Side-chain variation in a minibinder against a RelE/StbE mRNA interferase

The starting design is a 94-residue minibinder that sets its first and fourth helices, with some help from its loops, against the mRNA interferase RelE/StbE from Dyadobacter. All structures and effects on binding described here are computed, not measured.

Target sequence: MKYKVSYAKRALKELSKLPSKAVGQMVKKINSLAENPYQAGVRKLTDTDEIYRARVGNYRILYEINDGELHVIIVAIGDRKDVYSR

Starting design: NKALKDELLDVLVLIGNKLSEEVDISKKVSKKKAAKIIREIIKEVVKEEGGVSDEVKKAMEVGVEDALNDGDAPYINPVVMGALFAKDAFNYLQ

Along binder helix 1, L9 rests on target K13, D10 forms a salt bridge with target K9, and V13 lies against target K9 and L12, while N17 and E21 meet the target strand running from K4 to Y7. On binder helix 4, V79 and V80 cover target V27, A83 meets target L15, L84 lies on target S20 and V23, and K87 reaches target S16 and L18. From the binder's loops, I25 touches target N31 and D70 hydrogen-bonds to target S20. Each step makes one binder edit to the current lead, initially this design.

The first step, K87N, shortens a lysine that leans on target S16 and hydrogen-bonds to the backbone of target L18. For binding to the target, K87N is predicted to be detrimental, and the lysine stays. The variant cannot be placed reliably, but asparagine is probably too short to reach that backbone.

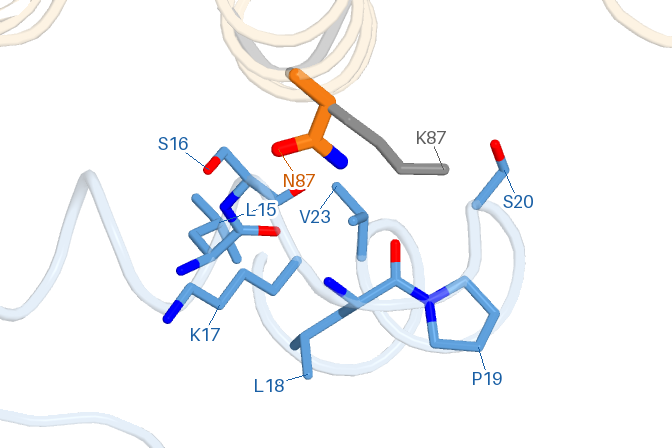
K87N laid onto the earlier design's pose, with the old side chain gray, the new one orange and target residues, including S16 and L18, blue. These views use one predicted model apiece and draw its polar contacts as dashes; the text follows the consensus of the predictions, so the two can differ.

K58S alters a helix 3 residue with no consistent target contact. Under this variant, interaction with the target is expected to be unaffected, and the current lead stands. The variant's pose is uncertain, though the result fits a position away from the interface.

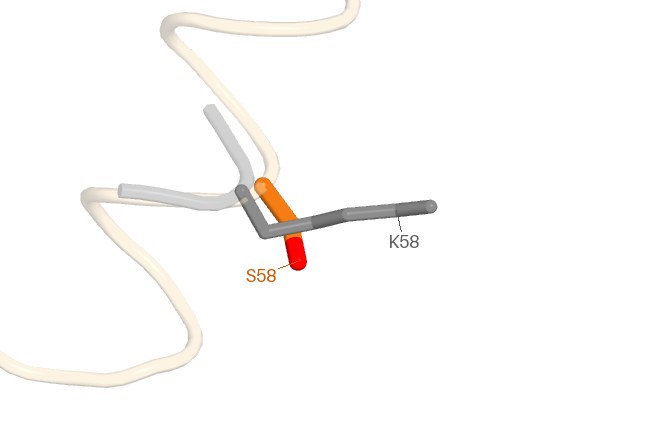
K58S, with no target residue close enough to be drawn.

Y75E replaces a loop tyrosine that also lacks a stable partner on the target. The modelled interaction between the target and this variant is unaffected, and the edit is not kept. Glutamate finds no steady partner either. Elsewhere, binder L9 gains contact with target K9 and binder V79 leaves target V27, shifts that may offset each other.

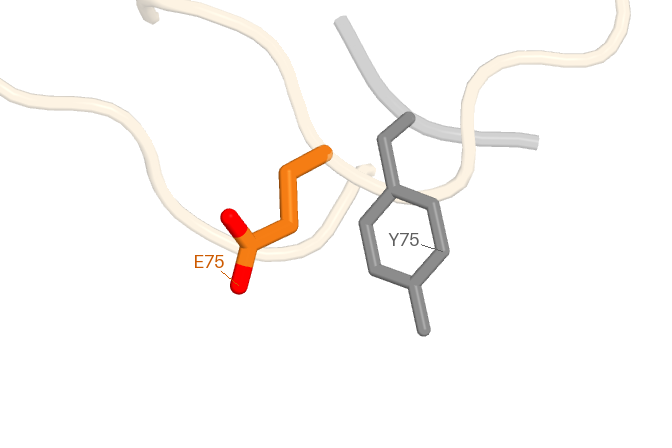
Y75E, with no target residue within drawing range.

D24E lengthens an acidic loop residue that grazes target K2. The edit is computed to be neutral for binding, so D24 remains. No dependable pose emerges, but keeping the negative charge near the lysine may explain the tolerance.

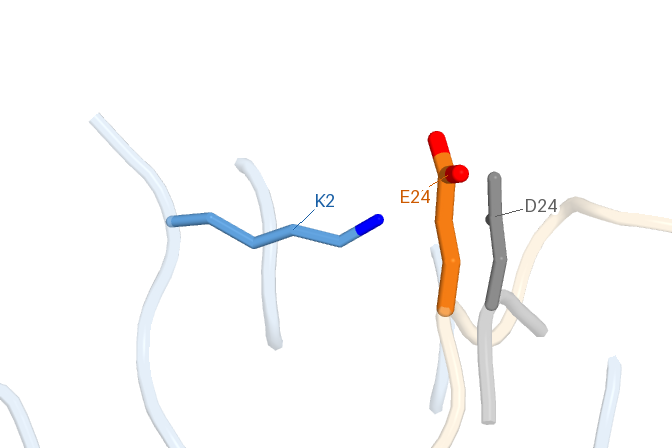
D24E beside target K2.

D88Y puts an aromatic ring on helix 4, where aspartate makes no lasting target contact. Under this variant, interaction with the target is predicted to be favoured, and it becomes the current lead. Y88 hydrogen-bonds to target S20, suggesting that the longer side chain spans a gap that aspartate cannot.

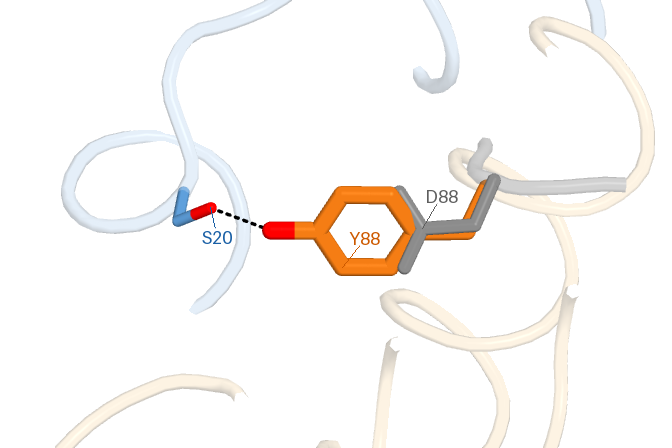
D88Y beside target S20.

A83R introduces a long, charged side chain at a helix 4 alanine that now lightly brushes target L15, V23 and V27. The predicted interaction suffers greatly, and the edit is dropped. The variant has no trustworthy pose. Arginine would probably crowd this hydrophobic patch and bury a charge without a partner.

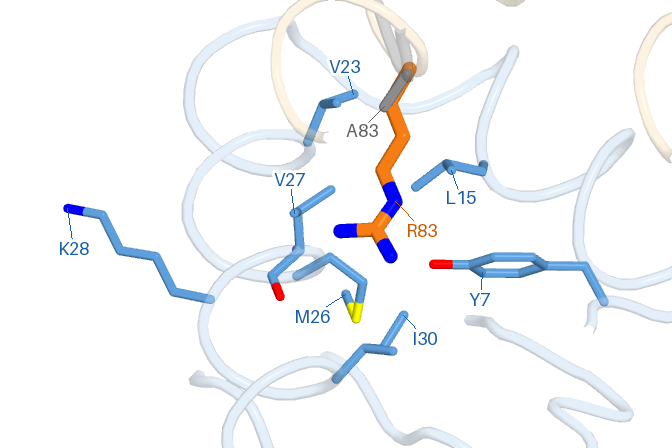
A83R laid onto the earlier design's pose, among target residues including L15, V23 and V27.

V80A trims a helix 4 valine that rests on target V27. In the prediction this is detrimental to binding, and valine is retained. Alanine still touches target V27, but presumably covers less of its nonpolar surface.

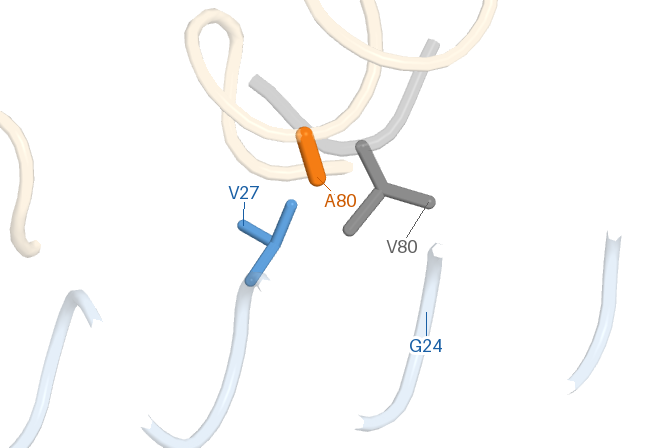
V80A with target G24 and V27.

D10L exchanges the helix 1 aspartate paired with target K9 for a hydrophobic residue. Interaction with the target is expected to be strongly disfavoured, so D10 stays. Although the new geometry is unresolved, leucine cannot form the salt bridge, and its loss is the likely cause.

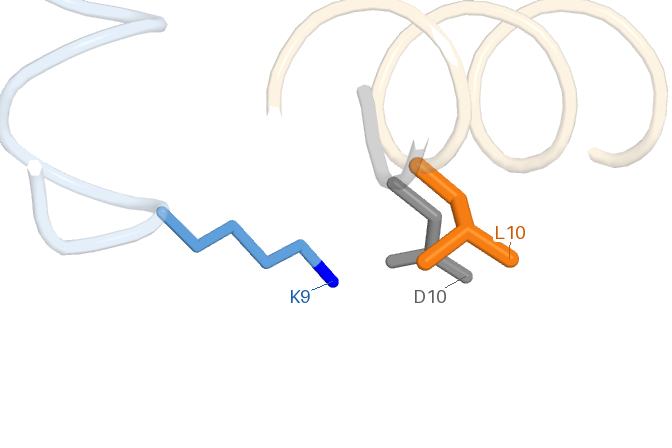
D10L beside target K9.

L9K places a positive charge on helix 1, where leucine lies against target K9 and K13. The modelled interaction suffers severely, and the current lead is unchanged. No reliable placement is found. Leucine probably fits the hydrocarbon stems of those target lysines, whereas another lysine would pack less well and repel their charged tips.

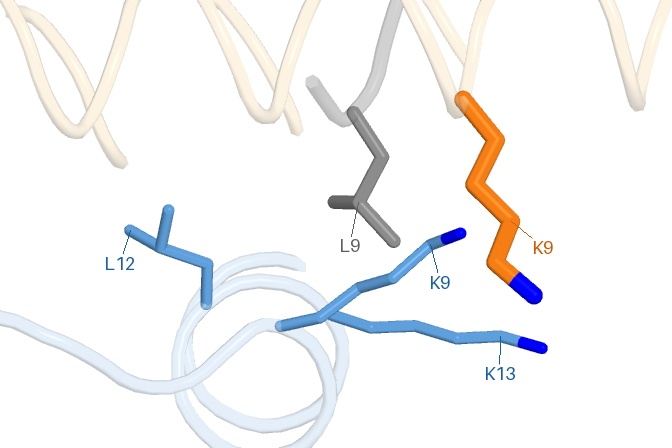
Binder edit L9K with target K9, L12 and K13.

D70S changes the loop aspartate that hydrogen-bonds to target S20. For binding, the edit is predicted to be detrimental, and it is set aside. The variant's contacts are uncertain, but a shorter, uncharged serine may be a poorer partner for the target hydroxyl.

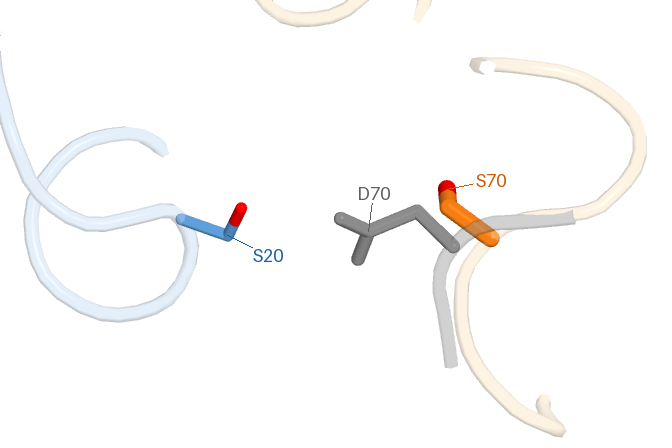
D70S beside target S20.

L9E returns to the leucine beside target K9 and K13, now with a negative charge. Under this variant, interaction is computed to be disfavoured, though less than with L9K, and leucine stays. The pose is again unsettled. The pair of results suggests that nonpolar packing matters most here, with a complementary charge making up only part of its loss.

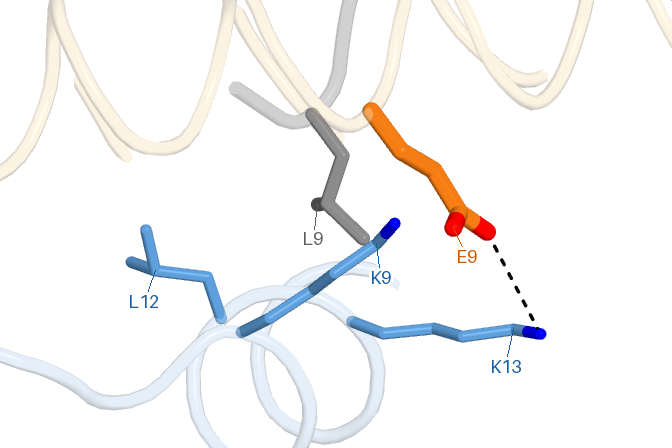
Binder edit L9E with target K9, L12 and K13.

V79N makes a polar residue of the helix 4 valine lying on target V27. The predicted interaction benefits, and V79N joins D88Y in the current lead. Asparagine only skims target V27 and N31. An amide may suit the neighbourhood of target N31, but such faint contacts do not clearly explain the gain.

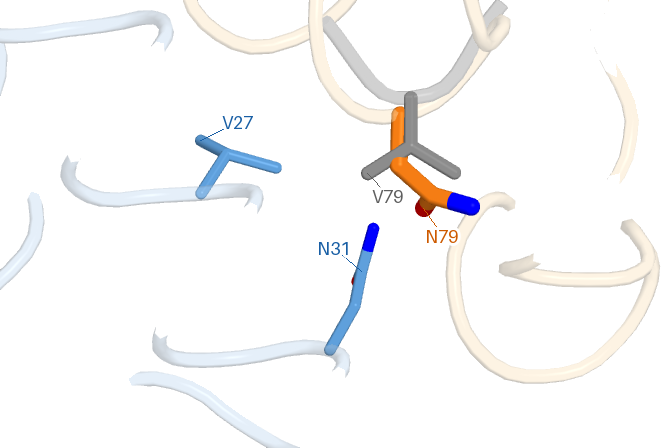
V79N with target V27 and N31.

F90L reduces a helix 4 side chain that presses on target K13 and S16. The edit is modelled as beneficial for binding and is carried forward. Leucine keeps only a glancing contact with target S16. The ring may have been too bulky here, although the contacts alone do not account for the result.

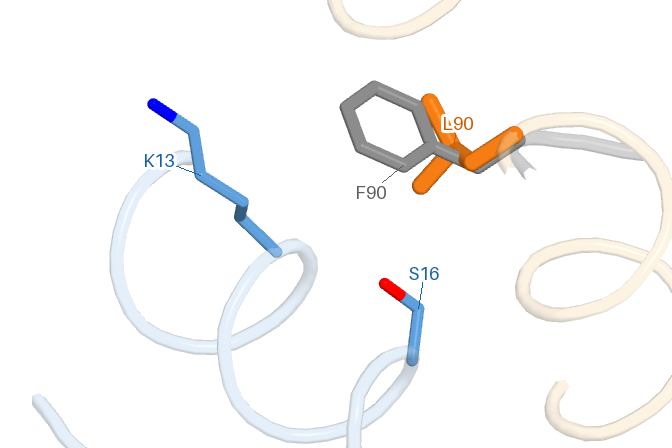
F90L with target K13 and S16.

G82F adds a large ring at a helix 4 glycine that has no regular target contact. Interaction with the target is predicted to be strongly favoured, and the variant becomes the current lead. F82 settles against target Y7 and L12, apparently filling vacant hydrophobic space, and replacing glycine may also steady the helix. Binder N79 gains a hydrogen bond to target N31, and binder N91 to the backbone of target S16. Meanwhile, binder V13 and N17 lose their packing on target L12 and S6 respectively, so the interface seems to lean more on helix 4.

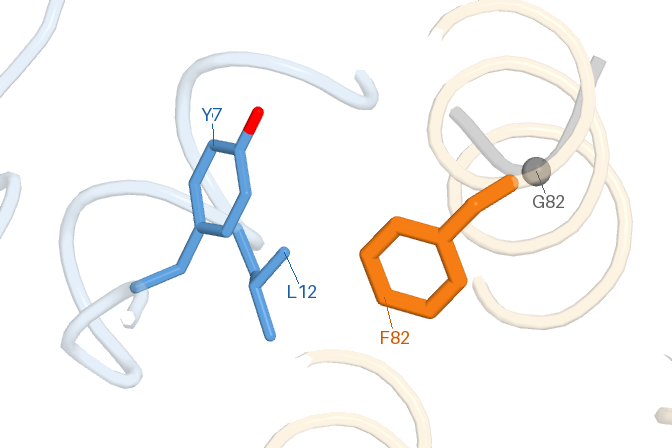
G82F with target Y7 and L12.

I25V shortens a loop isoleucine that touches target N31 and E35. The computed interaction is essentially unaffected, and I25 is retained. Valine contacts target K2 and N31, and its backbone hydrogen-bonds to the latter, which looks like an even trade.

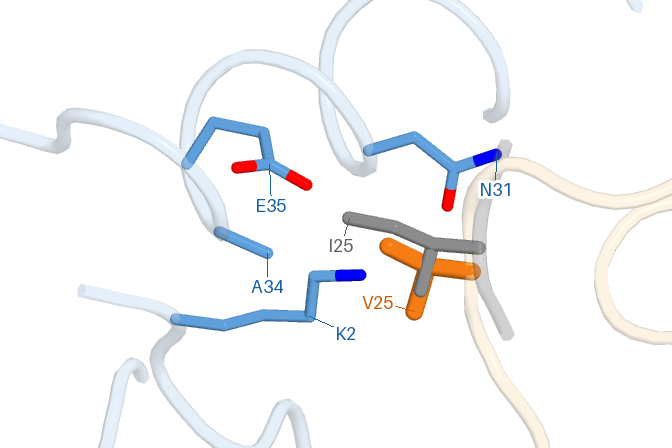
I25V with target K2, N31, A34 and E35.

V13R replaces a helix 1 valine now in only marginal contact with target Y7, K9 and L12. For binding, V13R is expected to be neutral, and it is not adopted. Arginine hydrogen-bonds to the backbone of target Y7 and lies along target K9, but binder F82 loses its packing on target L12, perhaps cancelling the gain.

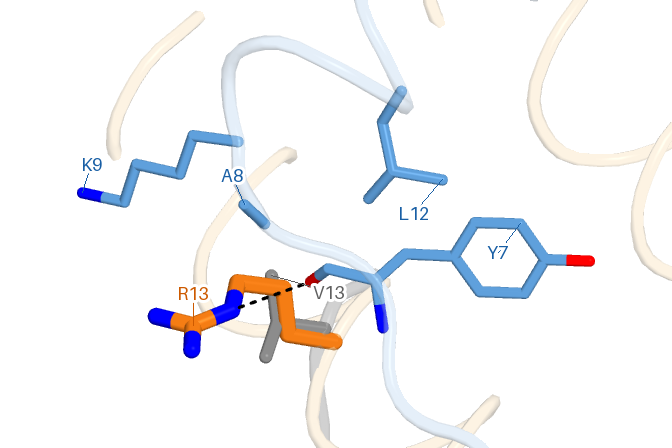
V13R with target Y7, A8, K9 and L12.

K87R keeps the charge of the lysine that rests on target S16 and now hydrogen-bonds to the backbones of target S16 and L18. Under this variant, interaction is predicted to be heavily disfavoured, so lysine remains. Arginine keeps the bond to target L18 and spreads over target S16, S20 and V23, but lacks the backbone bond to S16. Binder D70 loses its bond to target S20, binder I25 moves from target N31 and E35 to V5, and binder N79 picks up target Y7 and V27. The bulkier head group seems to displace the binder across the site.

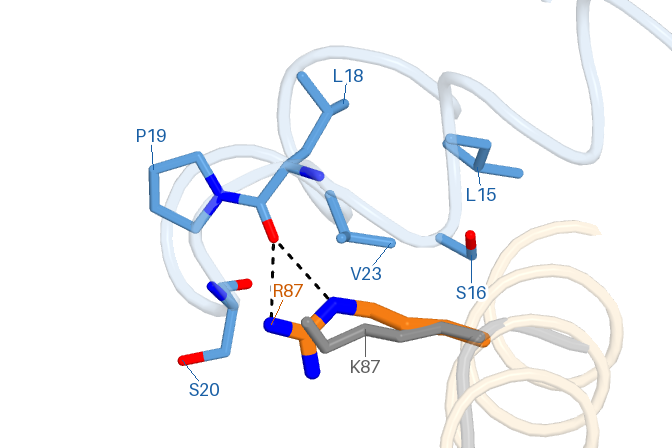
K87R among target residues including S16, L18, S20 and V23.

The best design overall combines D88Y, V79N, F90L and G82F. It is predicted to bind far better than the start, and its interface is modelled with confidence.

Final design: NKALKDELLDVLVLIGNKLSEEVDISKKVSKKKAAKIIREIIKEVVKEEGGVSDEVKKAMEVGVEDALNDGDAPYINPNVMFALFAKYALNYLQ

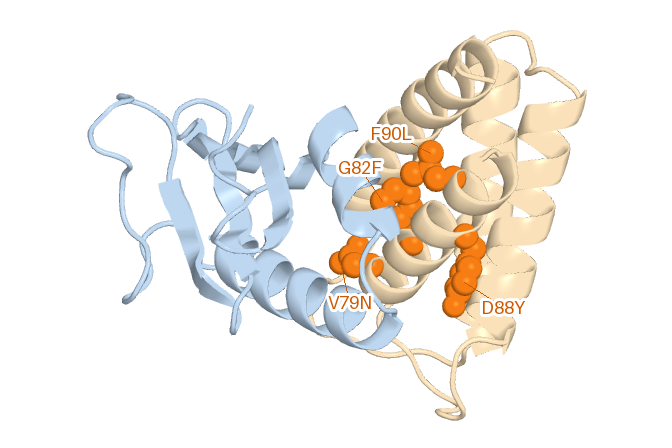
The whole final complex, with the target pale blue, the binder pale orange and side chains that differ from the start as orange spheres.

Against this target, the predictions favour a hydrophobic centre on binder helix 4: an aromatic ring at position 82 for target Y7 and L12, valine over alanine at 80 for target V27, and a small residue at 83, with L84 lying on target V23. Around it they favour polar groups of suitable reach, namely asparagine at 79 for target N31, lysine at 87 for the backbone of target S16 and L18, and aspartate at 70 and tyrosine at 88 for target S20. On helix 1 they prefer leucine at 9 and an acid at 10, which meet the stem and the charge of target K9. Leucine is preferred to phenylalanine at binder position 90, while 13, 24, 25, 58 and 75 tolerate the edits tried. The predictions weigh most heavily against arginine at binder position 83 or 87, a positive charge at 9, and loss of the acid at 10.